Substitutions in a nanobody directed at a carrier domain-containing protein

The target is a carrier domain-containing protein from Gammaproteobacteria: MKDKQALAELICRQIREIAPDADTEQLNPDEDMRDELDLDSMDFLRLIEALSRALDVHIPEADFASITHLSKMVDYLSRRLAADT

The starting nanobody, numbered sequentially rather than by an antibody scheme, is: EVQLLESGGGEVQPGGSLRLSCAASGFHLRVYAMSWYRQAPGKQREWVSTIRVGGSTYYAESVKGRFTISRDNAKNTLYLQMSSLRAEDTAVYYCAKGESPFLPPFNASDIDYWGQGTLVTVKP

Predicted starting complex, target first:
Amino acid sequence: MKDKQALAELICRQIREIAPDADTEQLNPDEDMRDELDLDSMDFLRLIEALSRALDVHIPEADFASITHLSKMVDYLSRRLAADT
Amino acid sequence: EVQLLESGGGEVQPGGSLRLSCAASGFHLRVYAMSWYRQAPGKQREWVSTIRVGGSTYYAESVKGRFTISRDNAKNTLYLQMSSLRAEDTAVYYCAKGESPFLPPFNASDIDYWGQGTLVTVKP
Repeated sequence: MKDKQALAELICRQIREIAPDADTEQLNPDEDMRDELDLDSMDFLRLIEALSRALDVHIPEADFASITHLSKMVDYLSRRLAADT
Repeated sequence: EVQLLESGGGEVQPGGSLRLSCAASGFHLRVYAMSWYRQAPGKQREWVSTIRVGGSTYYAESVKGRFTISRDNAKNTLYLQMSSLRAEDTAVYYCAKGESPFLPPFNASDIDYWGQGTLVTVKP
């Protein structure tokens, strides 16, 4: 299934729209993206909101702390998409 | 495996309406840009409409105001509502999946999967 690659591309695109100077090409997917890209808490919240709208999924606030890494966010969204079917 | 299955084609009179459907499996529509293309007899396949991730829609000038692209994420289905149909709209209509969420799909080289097509005939 190729959705995980597309999800990673979507996440990185949304980050660049929020923070145009962020170097998402060199982002380590297993590190906290906020630290790697100098995103503040408002940037991260905007990213979550943008992804919720783009993918038509609800992301509970309780889950925010578990999706601060690109790899974890991709896995999380992939599971949420699978659950909606 | 990725599949795209079009339906809803048929014969209509000029000025009539049809709704085309494209049932997708093997991937989630909401993650990709999705398009409709069409091919009239003896002509090259041409771009008709695109819906991007996030819901933005785009139309070829020849169909603007008459066709509406939409999707139902829960049903994993893409739609094309066609109205005010004309003889020049007669074609096989294809559902098309983009490789990525963002690339403009009016260039067919960016399409990685095509449906089999559904025929729309507008009688003269």

All structures and binding effects described here are computed predictions, not measurements.

The first step changes the nanobody's His28 to Phe in CDR1 and Gly54 to Met in CDR2. His28 lies against target Asp3 and Leu81, its backbone hydrogen-bonded to Asp3, while Gly54 only grazes target Ala54. The pair is predicted to weaken binding, so the starting design remains the current lead. No reliable complex emerges to show which substitution is responsible.

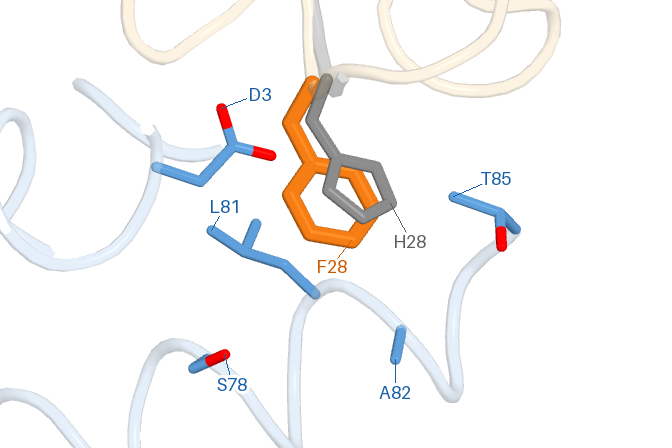
His28 to Phe near target Asp3 and Leu81, with the old side chain gray, the new one orange and target residues blue. These views use one predicted model apiece and draw its polar contacts as dashes; the description keeps to bonds found in a majority of the models.

Next come Val53 to Ile in CDR2 and Pro101 to Leu in CDR3. Both original residues touch target Leu10, with Val53 also meeting target Ala54 and Pro101 target Ala6. Predicted binding weakens sharply, and the nanobody's placement becomes uncertain. Both replacements are nonpolar, so size or shape may be the difficulty against this helical surface.

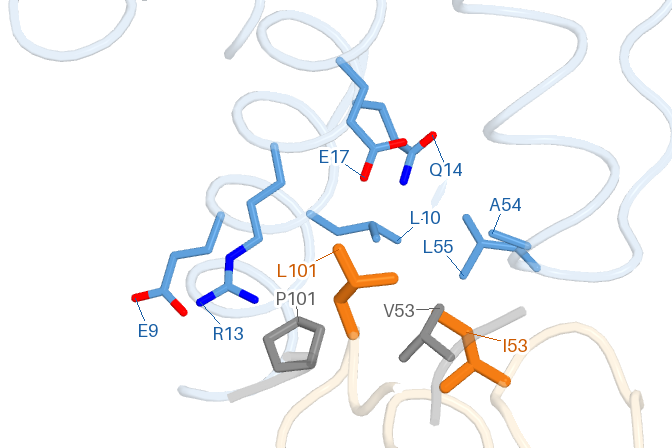
Val53 to Ile and Pro101 to Leu, with target Leu10, Arg13 and Ala54.

Val31 to Leu in CDR1 is then paired with Pro101 to Phe. Val31 rests on target Ala6 and Leu7, and Pro101 on Ala6 and Leu10. This step is predicted to weaken binding and gives no dependable geometry. The helix face around Ala6 may have little room for added bulk.

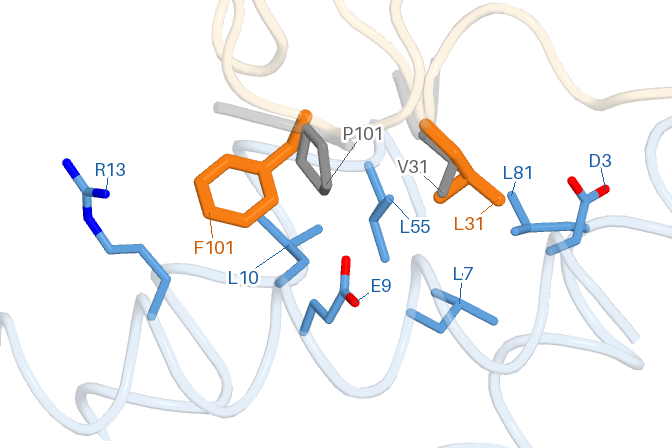
Val31 to Leu and Pro101 to Phe, with target Leu7, Leu10 and Arg13.

The following step changes Tyr58 to Glu in CDR2 and Pro105 to Ala in CDR3, where neither residue has a lasting target contact. It is predicted to strengthen binding, and both substitutions enter the current lead. The new residues also stay off the target, but nanobody Arg52 is no longer close to target Arg13. Less repulsion between these positive charges could account for the gain.

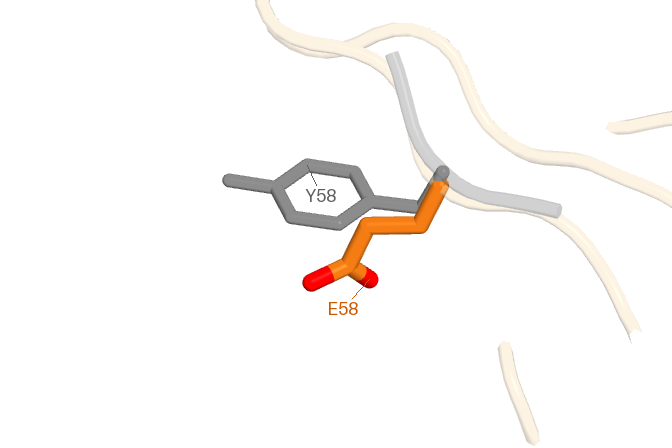
Tyr58 to Glu, with no target residue near enough to draw.

In CDR3, Pro101 to Val accompanies Phe102 to Gln. The proline touches target Ala6 and Leu10, and the phenyl ring lies across Glu9, Leu10 and Arg13. The prediction is weaker binding. Val101 keeps the proline's partners and adds Glu9, and nanobody Asp112 gains a salt bridge to target Lys2, but Gln102 reaches only Arg13. Losing the ring's nonpolar cover over Leu10 plausibly outweighs the additions.

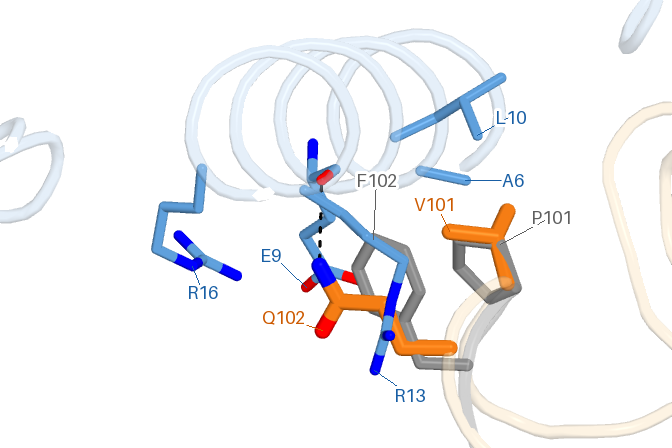
Pro101 to Val and Phe102 to Gln, with target Ala6, Glu9, Leu10 and Arg13.

One step combines Phe27 to Asp, Val53 to Trp, Lys97 to Asp and Phe102 to Asn. Phe27 in CDR1 brushes target Met1 and Asp3, Lys97 in CDR3 has no stable partner on the target, and Val53 and Phe102 share target Leu10. Binding is predicted to weaken greatly, with no clear docking arrangement. Crowding at 53 and loss of the ring at 102 are possible causes, as is disturbance of the loops by the new charges.

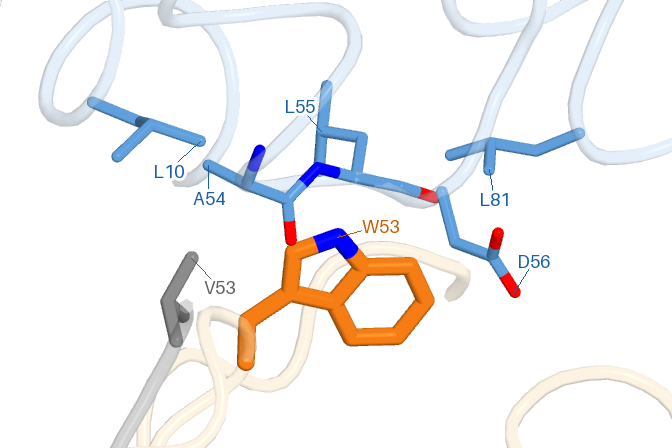
Val53 to Trp, overlaid on the earlier design's pose, with target Leu10, Ala54 and Leu55.

Gly26 to Glu and Gly54 to His add side chains where the glycines lightly touch target Met1 and Ala54, respectively. Together they are predicted to weaken binding. His54 settles against Ala54, Glu26 finds no steady partner, and the salt bridge from nanobody Asp112 to target Lys2 appears again. Nanobody Arg30, however, loses its hydrogen bond to the backbone of target Asp56, suggesting that the glycines may help the loops sit closely.

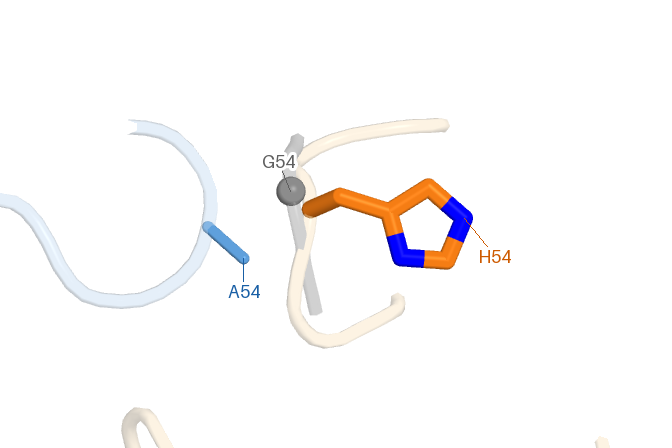
Gly54 to His beside target Ala54.

The next set is His28 to Leu, Val31 to Lys, Tyr32 to Val and Phe102 to Arg. His28 touches target Asp3 and Leu81, while Val31 and Phe102 line the helix from target Ala6 to Arg13. Tyr32, in CDR1, hydrogen-bonds to Asp3 and rests on it and Ala6. Predicted binding is much weaker, and the complex cannot be modelled with confidence. Valine lacks the tyrosine hydroxyl, and positive charges probably suit neither the nonpolar Leu7 nor the neighbourhood of Arg13.

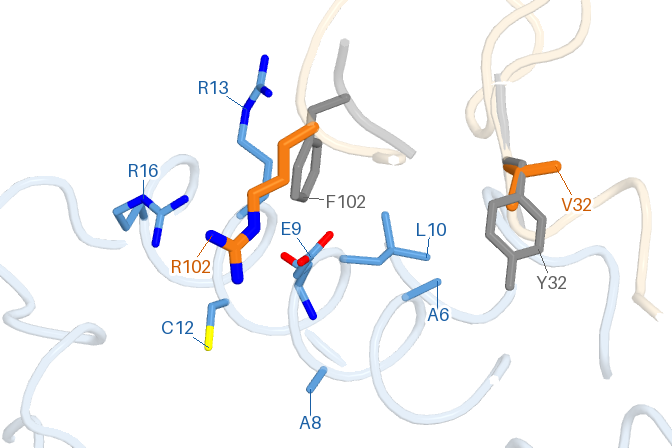
Phe102 to Arg and Tyr32 to Val, overlaid on the earlier design's pose, with target Ala6, Glu9, Leu10 and Arg13.

Val31 to Lys recurs with Gly54 to Asn, Phe102 to Leu and Tyr113 to Trp. Val31 and Phe102 cover the same target helix, Gly54 skims target Ala54, and Tyr113 in CDR3 makes no persistent contact. The combination is predicted to weaken binding severely and leaves the orientation unresolved. A charged lysine facing Ala6 and Leu7 is again a suspect, although it is not tested alone.

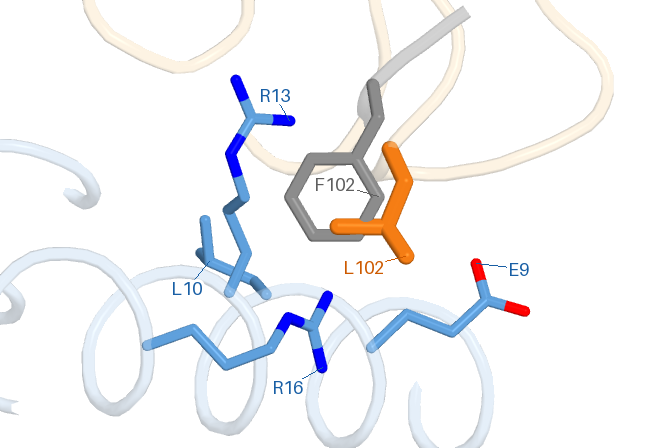
Phe102 to Leu, overlaid on the earlier design's pose, with target Glu9, Leu10 and Arg13.

Phe27 to Tyr and Tyr113 to Met replace, respectively, a ring in glancing contact with target Met1 and Asp3 and a ring with no steady contact. Predicted binding is essentially unchanged, and neither is kept. Tyr27 now leans on target Lys2 while Met113 stays unengaged, so this packing at the target's N-terminus seems to add little.

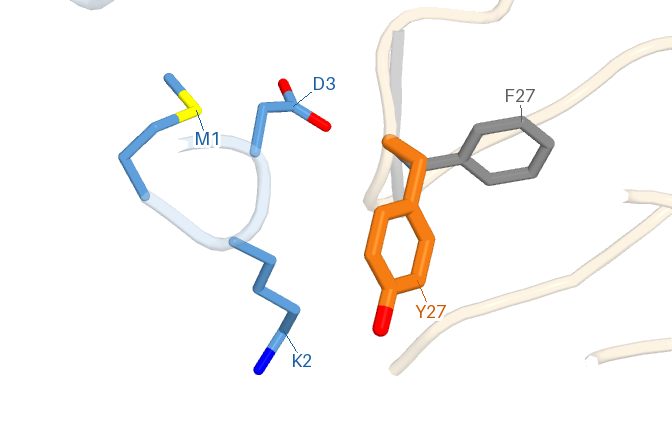
Phe27 to Tyr, with target Met1, Lys2 and Asp3.

Tyr32 to Ser and Val53 to Ala both shorten side chains. Tyr32 engages target Asp3 and Ala6, and Val53 target Leu10 and Ala54. A large weakening of binding is predicted, without a trustworthy structure. Serine is probably too short to place its hydroxyl where tyrosine does, and alanine would offer less nonpolar surface than valine.

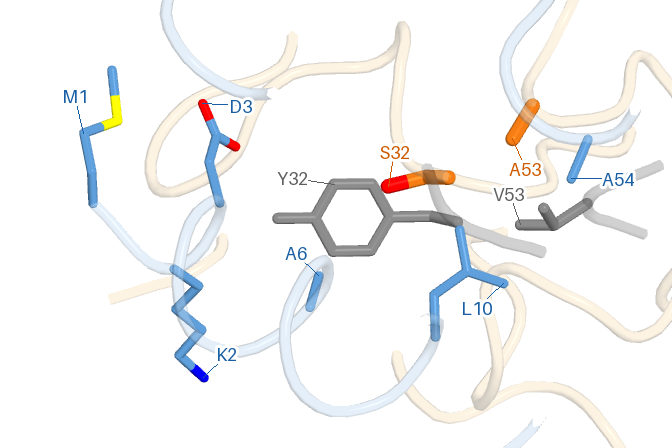
Tyr32 to Ser and Val53 to Ala, with target Asp3, Ala6, Leu10 and Ala54.

Glu99 to Ile and Leu103 to Ala alter CDR3 residues that have no regular contact with the target. The step leaves predicted binding about the same, and the current lead stands. Neither replacement engages the target, which fits the neutral result.

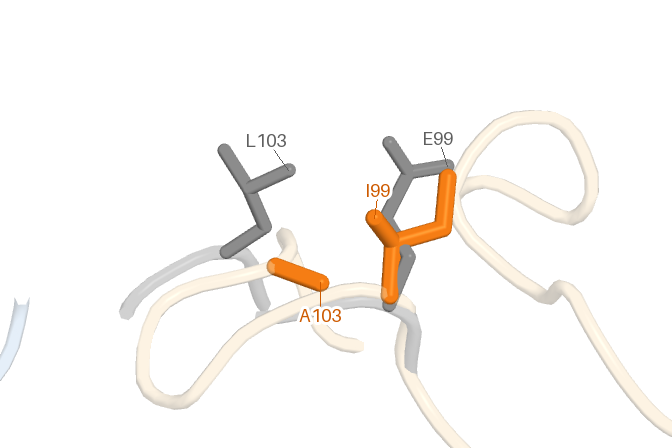
Glu99 to Ile and Leu103 to Ala, with no target residue near enough to draw.

His28 to Gly is then tried with Lys97 to Ile. His28 bonds through its backbone to target Asp3 and lies on Leu81, whereas Lys97 has no stable contact. These substitutions are predicted to weaken binding greatly, and no well-defined complex results. Glycine may give up the Leu81 packing and loosen CDR1, though Lys97 could also matter by supporting CDR3.

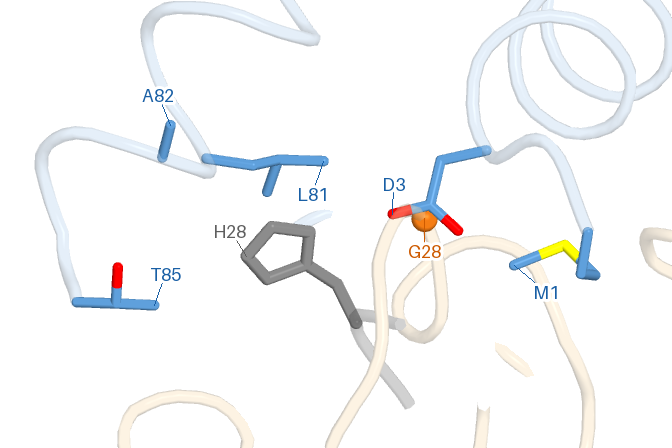
His28 to Gly, overlaid on the earlier design's pose, with target Asp3 and Leu81.

Another step joins Arg52 to Ile in CDR2 with Glu99 to Ile, Pro101 to Asn and Ala108 to Glu in CDR3. Of the old residues, only Pro101 steadily touches the target, at Ala6 and Leu10. Binding is predicted to strengthen, and all four pass into the current lead. Asn101 still lies against Leu10 and adds hydrogen bonds to the backbone of Ala6 and Leu10, while the others remain out of contact. Those bonds are a plausible source of the gain, but the asparagine's share cannot be separated from the rest.

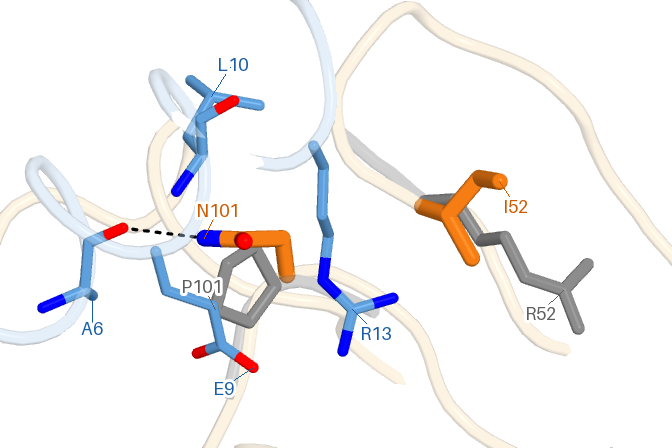
Pro101 to Asn and Arg52 to Ile, with target Ala6, Glu9, Leu10 and Arg13.

Leu103 to Pro and Ile111 to Val follow, at CDR3 sites with no lasting target contact. The pair is predicted to strengthen binding and joins the current lead. Neither new residue gains a partner, so contacts do not explain the result. Proline might stiffen the loop beside Phe102.

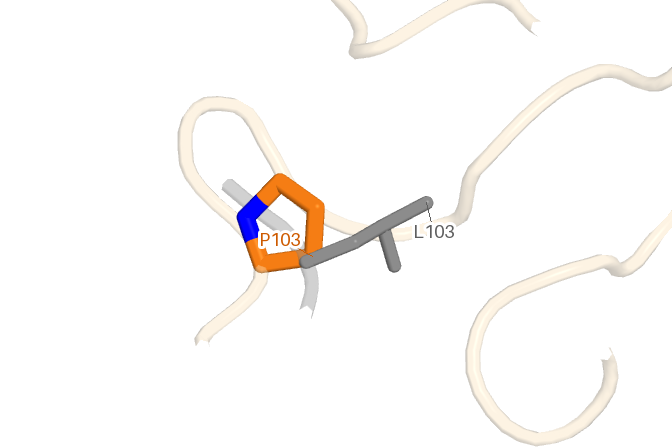
Leu103 to Pro, with no target residue near enough to draw.

Arg30 to Tyr in CDR1 is combined with Val53 to Ile. Arg30 hydrogen-bonds to the backbone of target Leu55 and Asp56, lies along Leu55 and Leu81, and forms a salt bridge with Asp84. Val53 sits on target Leu10 and Ala54. Predicted binding weakens sharply, and the variant has no reliable placement. Tyrosine cannot reproduce arginine's charge or spread of hydrogen-bond donors, a likely cost, but Ile53 also appeared in an earlier large loss.

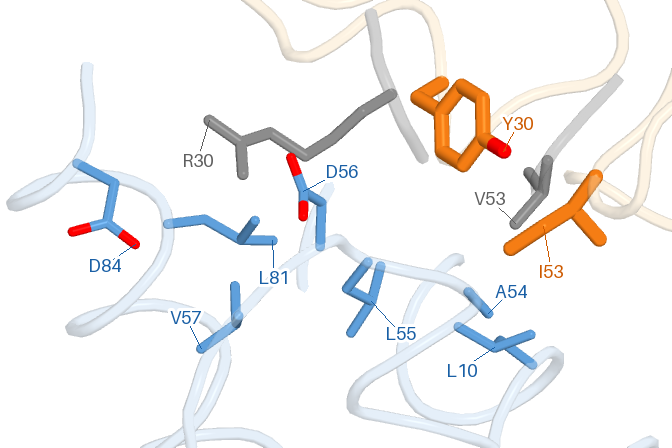
Arg30 to Tyr and Val53 to Ile, with target Leu10, Leu55, Asp56, Leu81 and Asp84.

The best design carries Arg52 to Ile, Tyr58 to Glu, Glu99 to Ile, Pro101 to Asn, Leu103 to Pro, Pro105 to Ala, Ala108 to Glu and Ile111 to Val. It has a confidently modelled interface and is predicted to bind far more strongly than the start. Its sequence is: EVQLLESGGGEVQPGGSLRLSCAASGFHLRVYAMSWYRQAPGKQREWVSTIIVGGSTEYAESVKGRFTISRDNAKNTLYLQMSSLRAEDTAVYYCAKGISNFPPAFNESDVDYWGQGTLVTVKP

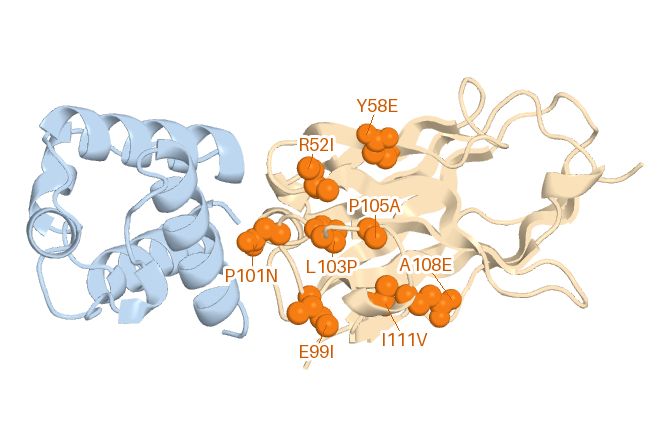
The whole final complex, with the target pale blue, the nanobody pale orange and side chains that differ from the start as orange spheres.

The predictions favor a binder that covers the target's nonpolar helix faces and secures their edges with polar bonds. In CDR1, this means His28 against target Asp3 and Leu81, the long, positive Arg30 reaching target Asp84 and the backbone of Leu55 and Asp56, a compact Val31 on target Ala6 and Leu7, and Tyr32 bonding to target Lys2 and Asp3. Around target Leu10, they favor the small nonpolar Val53, an amide at 101 that can bond to the helix backbone, and an aromatic ring at 102 extending to target Arg13. In the final model, nanobody Gly54 also bonds backbone to backbone with target Ala54, while framework Val2 and Asn73 meet target Lys2 and Asp56, respectively.

The predictions disfavor resizing Val53, adding bulk or charge at 31, giving Gly54 a side chain, placing larger hydrophobic groups at 101, and replacing His28, Arg30, Tyr32 or Phe102, although each warning rests on combined substitutions. Every predicted gain preserves that core and, apart from Asn101, changes only loop residues that make no steady contact with the target.